# Fitting a nanobody to a bacterial dehydratase

Picture a tryptophan in a loop, the only aromatic side chain in a largely helical, polar site. It belongs to our target, a putative bacterial pterin-4-alpha-carbinolamine dehydratase.

Here is the target: MKPSTKLSPSEITERLKTLPGWRLEDGAIVREYQTDGWPTTLMLVNAIGFLAEAADHHPDLAVSWGKVGVKLWTHSAGGLTASDVELAQLIEQTALWRPQPGKSALRGTTKKFVG

And here is our starting nanobody: QVKLEESGGGLVQAGGSLRLSCAASERSLVIAEMAWFRQAPGAEREFVAVIQMFNGNTYYADSVKGRFTISRDNAKVTVYLQMNNLKREDTAVYFCAVNFRNTLGDEEEEYVYWGQGTQVTVSS

Predicted complex (target, then binder):
């Protein structure tokens, strides 16, 4: 029920500091994740889908072998809103989370996985 | 922009305790990690502790392990630093900082927004 206000160019610039790896492109923010193959690609798509559905805010996805492209903007606002940035942050923090060696009880994957 | 407001600093005798707080302003941003750094007079700023907001995992500088505890309150987007058994070498300005990746990072360059600092002075 929260209307999202279109972000100004200066607000967009500031918020992109929180999303290193995302870029502004034609009024949307975009990120391309690389993966180590098709199973990981599908796992990432499902993880993003879960977050998007829970948030009730949905990106456009471009899926191919070893890649997931993510594009966020708010159609009803005709541009970027805080909702786009917040979901982008959740996606980034989920996709790239790894237990840190020596700082976690978890060992973490040795696969290339997601990058 | 995230604004960070530290509080709880002050003067305390060696062996004493202080609890620092740092509240982040809400801007519909997902802060991944909140950390404390400190800077003694004439020294470079050094890492103290970090906490991952979503799971509560922590990491500490060796010099404070066992004496300092970092904790968070996700609802308030606030981090705390409980400092026990304080020593004269803990005297410093303590800074709160936030990061938007889950690295448990101890490098300044990983942190995007910084507070103005709160002074902690440990007297003999």
């Amino acid at each position: 029920m929260k209307p999202s206000t279109k972000l100004s160019p200066s607000e967009i610039t500031e918020r992109l500091k929180t999303l290193p790896g995302w870029r502004l492109e034609d009024g949307a923010i975009v990120r391309e994740y690389q993966t180590d193959g098709w199973p990981t690609t599908l796992m990432l798509v499902n993880a993003i889908g879960f977050l998007a559905e829970a948030a009730d805010h949905h990106p456009d996805l471009a899926v191919s072998w070893g890649k997931v492209g993510v594009k966020l903007w708010t159609h009803s606002a005709g541009g970027l809103t805080a909702s786009d940035v917040e979901l982008a942050q959740l996606i980034e923090q989920t996709a790239l989370w790894r237990p840190q060696p020596g700082k976690s009880a978890l060992r973490g994957t040795t696969k290339k996985f997601v990058g | 922009q995230v604004k960070l407001e530290e509080s709880g600093g002050g003067l305390v005798q060696a062996g004493g305790s202080l609890r620092l707080s740092c509240a982040a302003s809400e801007r519909s941003l997902v802060i991944a990690e909140m950390a404390w750094f400190r800077q003694a007079p004439g020294a470079e700023r050094e890492f103290v502790a970090v906490i991952q907001m979503f799971n509560g995992n922590t990491y500490y500088a060796d010099s404070v392990k066992g004496r300092f505890t970092i904790s968070r309150d996700n609802a308030k987007v606030t981090v705390y630093l409980q400092m026990n058994n304080l020593k004269r070498e803990d005297t410093a300005v303590y800074f709160c900082a936030v990061n938007f990746r889950n690295t448990l990072g101890d490098e300044e360059e990983e942190y995007v927004y910084w507070g103005q600092g709160t002074q902690v002075t440990v007297s003999s």

Numbering runs sequentially along each chain, without an antibody scheme. Every structure and effect we discuss comes from computation, and none from experiment. Each step applies mutations to the running best, our leading binder so far.

## The helical face and its edges

We begin with V to I at position 30, Q to L at 52 and G to D at 105. V30 nestles against target E86, Q89, L90 and Q93, Q52 grazes target W97, and G105 has no stable partner. Predicted binding is reduced, so we keep the starting design. The variant's placement is uncertain, leaving the cause open.

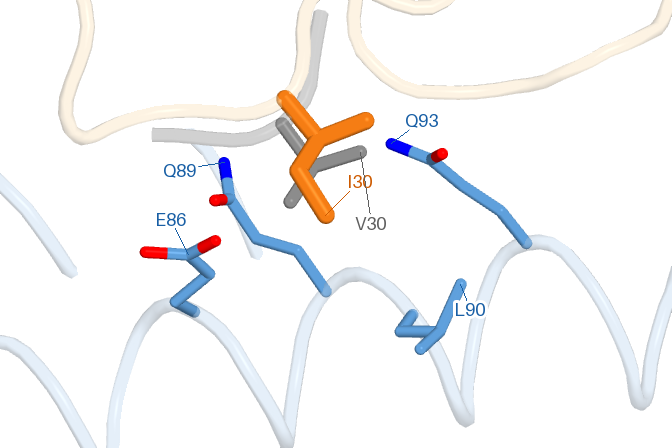
V to I at position 30, with the old side chain gray, the new one orange, and target E86, Q89, L90 and Q93 blue. Each close-up shows one of several predicted models, with close polar atoms joined by dashes; the text counts only contacts that most of the models share.

Next come Y to I at position 59, R to I at 101 and Y to A at 113. Y59 touches target K103, R101 forms a salt bridge with target E92, and Y113 hydrogen-bonds to target E14. The set is predicted to be very damaging, perhaps through lost polar interactions.

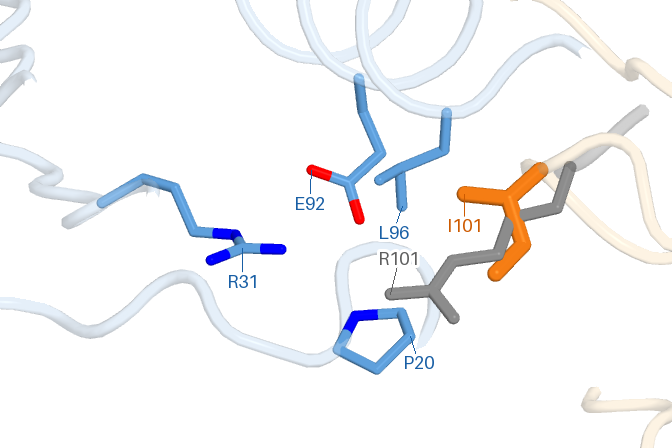
R to I at position 101, beside target P20, R31 and E92.

Now take N to L at position 55, which lacks a steady partner, and Y to F at 113, which faces target E14. Predicted binding is sharply reduced. No reliable pose emerges, but the missing tyrosine hydroxyl is a reasonable suspect.

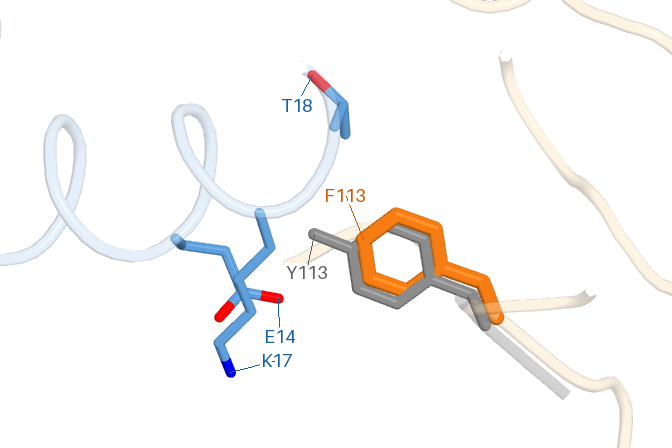
Y to F at position 113, near target E14, K17 and T18.

Consider S to T at position 28 and V to L at 112. S28 only brushes target R15, A82, E86 and Q89, as V112 does target K17. Predicted binding is improved, giving a new running best. T28 hydrogen-bonds to target R15 and meets A82, while L112 lies against target K17 and T18. Slightly larger side chains probably close small gaps, although binder R101 loses its salt bridge and its hydrogen bond to target P20.

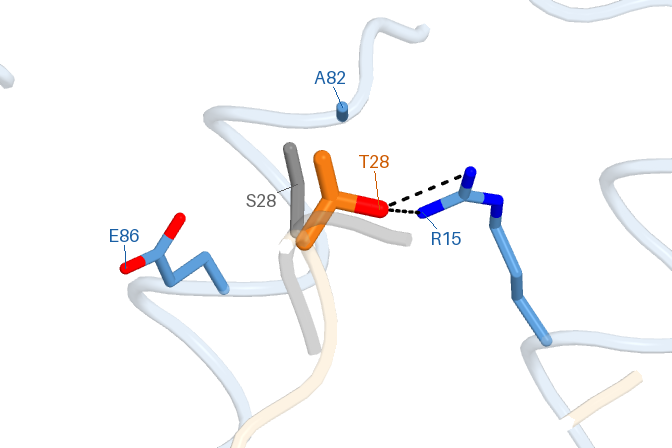
S to T at position 28, with target R15, A82 and E86.

Then we have L to Y at position 29, M to W at 53 and N to G at 99. Only L29 has steady contacts, with target T18 and Q89. This step is predicted to stabilize the complex, and all three mutations carry forward. Y29 rests on target R15 and T18, where a ring may suit arginine's flat end. W53 and G99 remain unengaged but could influence loop shape.

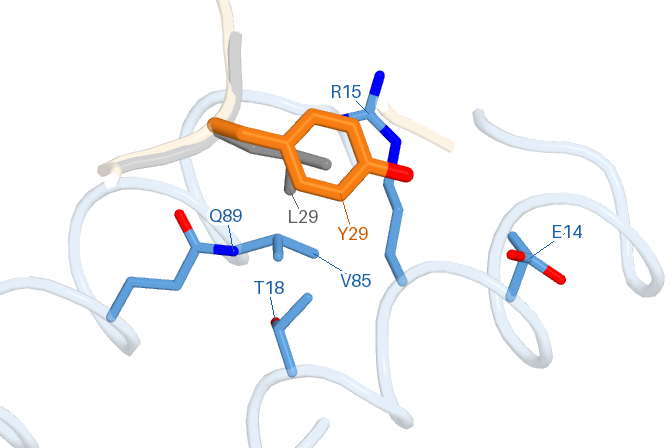
L to Y at position 29, among target R15, T18 and Q89.

## The tryptophan and the neighboring helices

What about F to Y at position 54 and L to I at 112? F54 leans on target W97, and L112 on target K17 and T18. The pair is predicted to be harmful. Y54 scarcely reaches W97 and I112 loses T18, so looser packing at either place could be responsible.

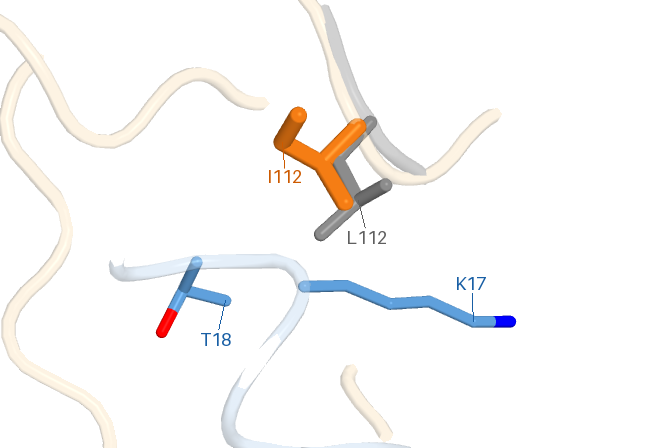
L to I at position 112, beside target K17 and T18.

Our next step makes Y to E at position 29, F to W at 54 and L to D at 104. On the target, Y29 contacts R15 and T18, F54 contacts W97, and L104 contacts K103. By the model, this variant is far less likely to bind. Its pose is unresolved, though carboxylates may replace packing surfaces poorly, even near positive residues.

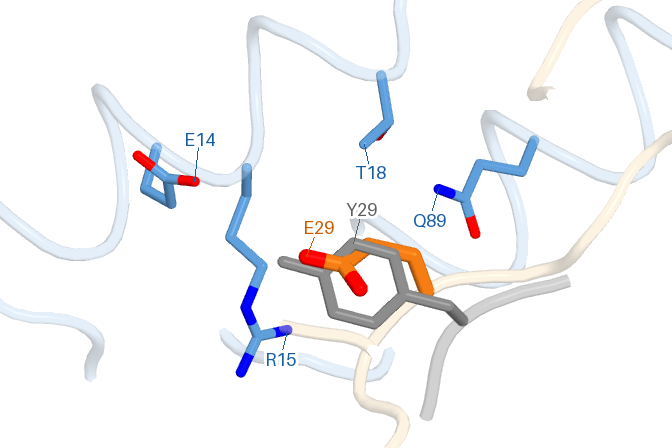
Y to E at position 29, near target R15 and T18.

Try A to Y at position 32, F to N at 54 and Y to G at 59. The old side chains meet target Q93, W97 and K103, respectively. Predicted binding is greatly reduced. Removing two rings may cost packing, and adding one at 32 may cause crowding.

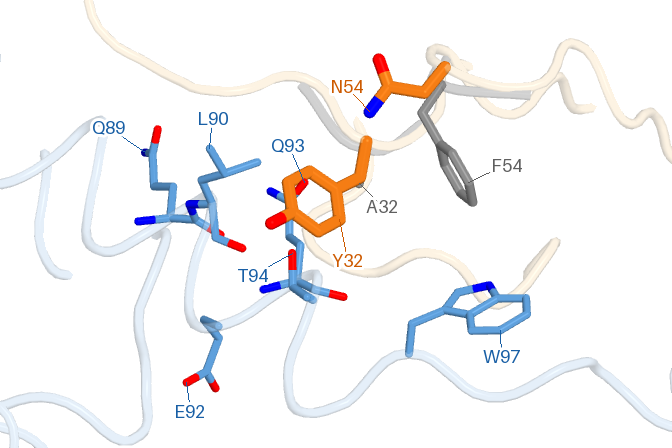
A to Y at position 32 and F to N at 54, overlaid on the earlier pose near target Q93 and W97.

Another combination is A to H at position 32, F to I at 54 and Y to L at 113, whose target partners are Q93, W97 and E14. It is predicted to destabilize the complex severely. Without a dependable structure, we can only suspect crowding or the lost aromatics.

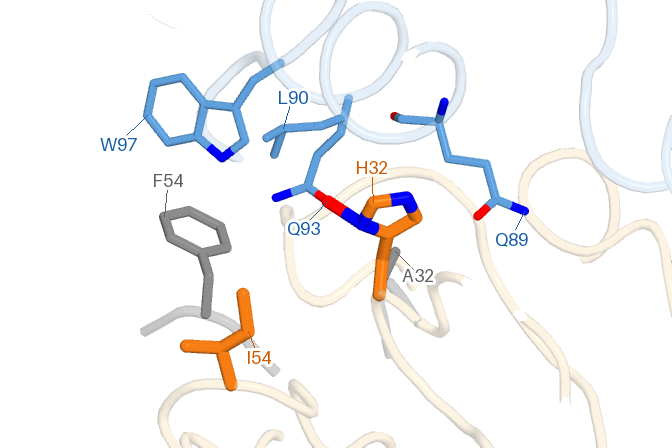
A to H at position 32 and F to I at 54, with target Q93 and W97.

Now we make Y to F at position 29, V to Y at 30 and F to P at 54. Their target partners include R15, Q89 and W97, respectively. The changes are predicted to be highly damaging. Tyrosine might overfill valine's space, or proline might distort CDR2.

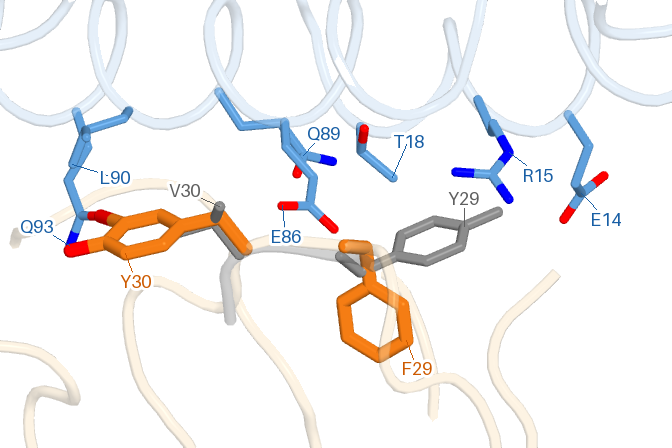
V to Y at position 30 and Y to F at 29, near target R15, E86 and Q89.

Within CDR1, take T to S at position 28, Y to L at 29 and V to I at 30. T28 and Y29 share target R15, while V30 sits against target E86 and Q89. Predicted binding is much reduced, plausibly because the R15 contacts suffer, though the pose is too uncertain to tell.

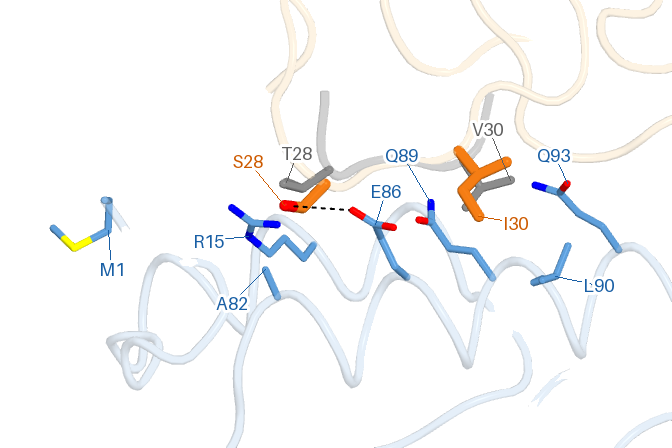
V to I at position 30 and T to S at 28, with target R15, A82 and Q89.

## CDR3 and the target's loop

We turn to Y to D at position 59, F to Q at 100 and N to Y at 102. These binder residues lie against target K103, T18 and W97, respectively. The model makes binding far less likely. Lost aromatic packing is one possibility, but no mutation is isolated.

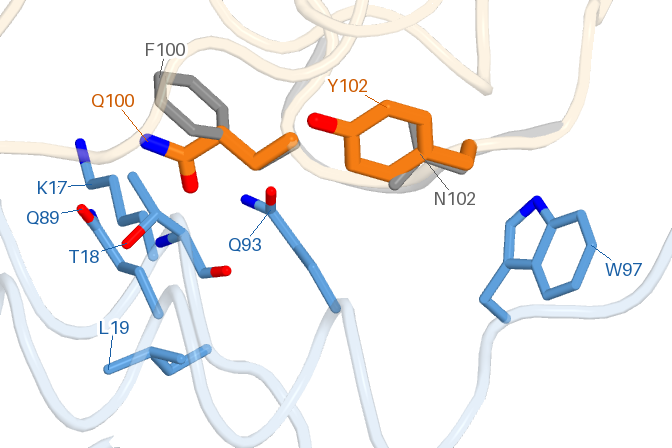
N to Y at position 102 and F to Q at 100, overlaid on the earlier pose near target T18 and W97.

Next are E to Q at position 33, Q to L at 52 and T to H at 103. E33 has no regular partner, Q52 skims target W97, and T103 skims target Q100 and K103. The step is predicted to be advantageous and becomes the running best. H103 rests against target Q100 and hydrogen-bonds to it, while Q33 and L52 make no steady contact. Binder N102 and L104 gain hydrogen bonds to target Q93 and Q100, though Y113 loses its bond to the target E14 backbone. Histidine may help seat CDR3, but it cannot take sole credit.

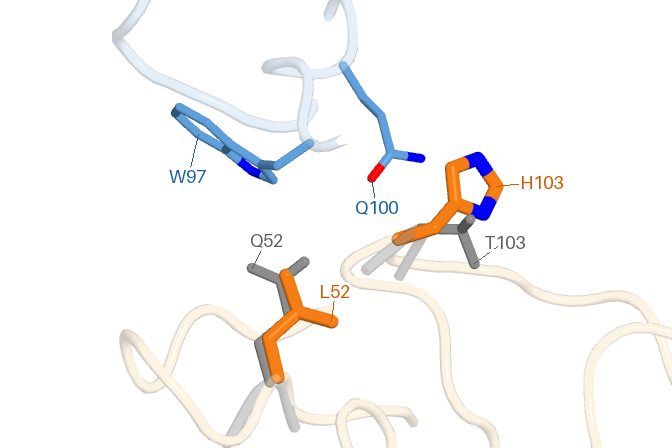
T to H at position 103 and Q to L at 52, with target W97 and Q100.

From there, we make Y to R at position 59, F to I at 100 and H to F at 103, which touch target K103, T18 and Q100, respectively. This is predicted to be very harmful. No trustworthy pose results, but arginine might repel the lysine, and phenylalanine cannot supply histidine's hydrogen bond.

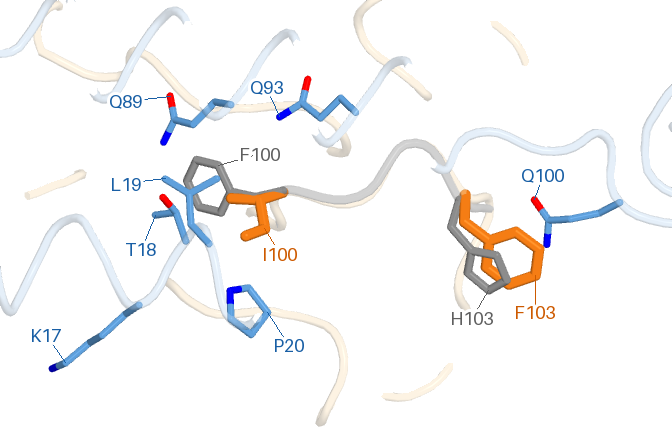
F to I at position 100 and H to F at 103, overlaid on the earlier pose near target T18 and Q100.

Consider E to Q at position 26, L to I at 104 and Y to E at 113. E26 grazes target R15, L104's backbone bonds to target Q100 and K103, and Y113 bonds to target E14. Predicted binding is strongly reduced. Placing glutamate beside E14 could be the trouble, though we lack a clear structure.

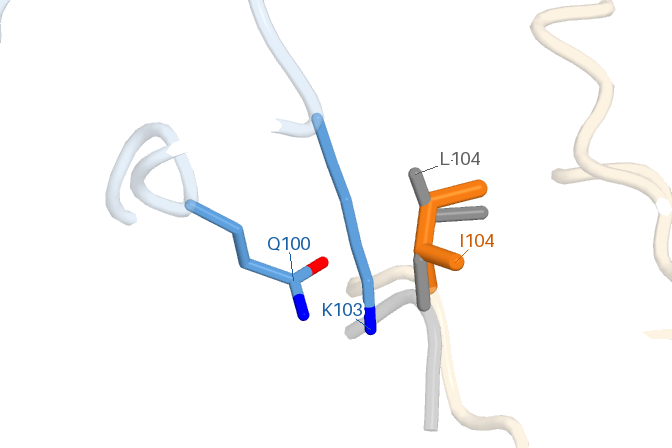
L to I at position 104, beside target Q100 and K103.

## CDR1 and the target's arginine

Take Y to L at position 29, Q to E at 33 and H to T at 103. Y29 meets target R15 and T18, Q33 has no steady partner, and H103 engages target Q100. These reversions are predicted to destabilize the complex greatly. L29 keeps both contacts and adds target Q89, E33 stays unengaged, and T103 hardly reaches Q100. The lost hydrogen bond therefore looks the likeliest cause.

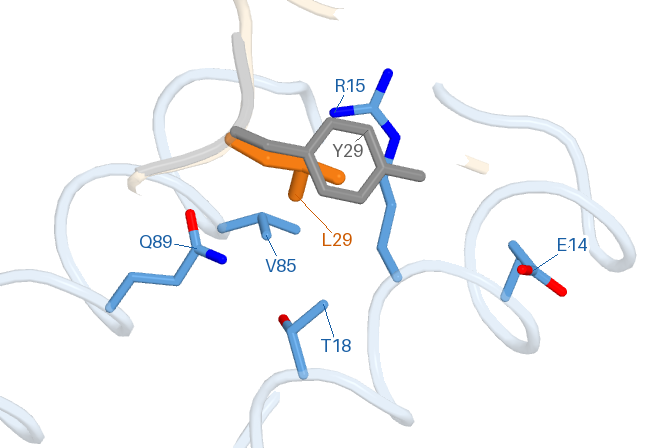
Y to L at position 29, among target R15, T18 and Q89.

Now try T to I at position 28 and Y to N at 29. T28 engages target R15 and A82, and Y29 covers target R15 and T18. By the model, binding becomes much less likely. I28 has no lasting contact and N29 touches target Q89 instead, suggesting that letting go of R15 is costly.

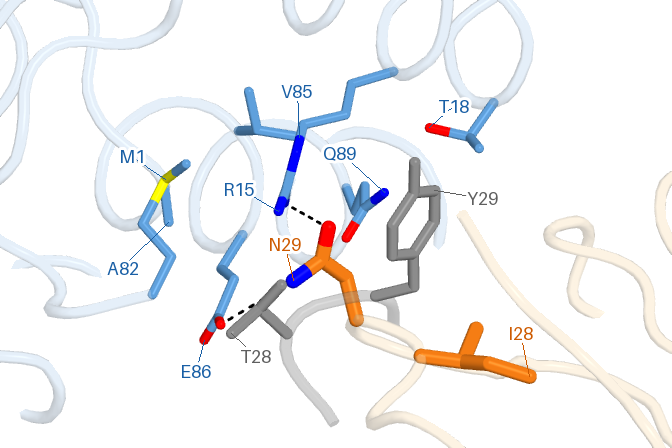
Y to N at position 29 and T to I at 28, with target R15, A82 and Q89.

## The whole interface

The overall best combines the steps that introduce T28 and L112, then Y29, W53 and G99, then Q33, L52 and H103. Its predicted binding is greatly improved over the start, and its interface is modelled with confidence.

Here is its sequence: QVKLEESGGGLVQAGGSLRLSCAASERTYVIAQMAWFRQAPGAEREFVAVILWFNGNTYYADSVKGRFTISRDNAKVTVYLQMNNLKREDTAVYFCAVGFRNHLGDEEEEYLYWGQGTQVTVSS

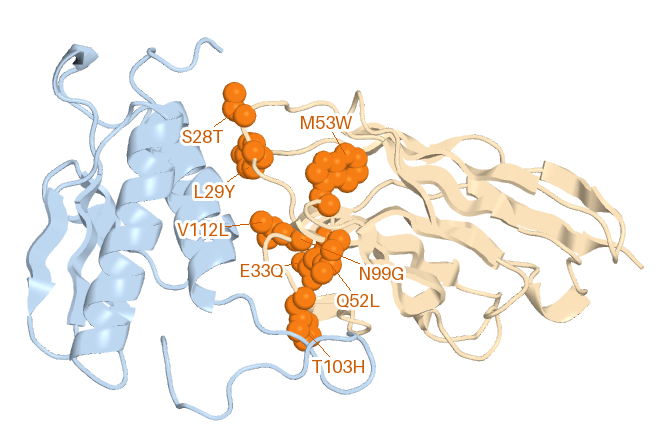
The final complex, with the target pale blue, the binder pale orange, and side chains that differ from the start as orange spheres.

So what does this target want? In CDR1, the predictions favor a small hydrogen-bonding threonine at 28 and a tyrosine at 29, both against target R15. They also favor compact residues at 30 and 32, with the V30 backbone bonding to target Q89 and Q93. Along target E14, K17 and T18, they favor hydrophobic F100 and L112, plus a hydroxyl-bearing ring at 113.

At the target's loop, the preferred binder sets F54 and N102 against W97, a hydrogen-bonding histidine at 103 against Q100, and Y59 and L104 against K103.

Because the mutations come in groups, advice on single positions remains inference. Still, the predictions favor avoiding extra bulk at 30 and 32, keeping acidic side chains off the packing positions, and leaving the aromatics at 54, 59, 100 and 113 in place.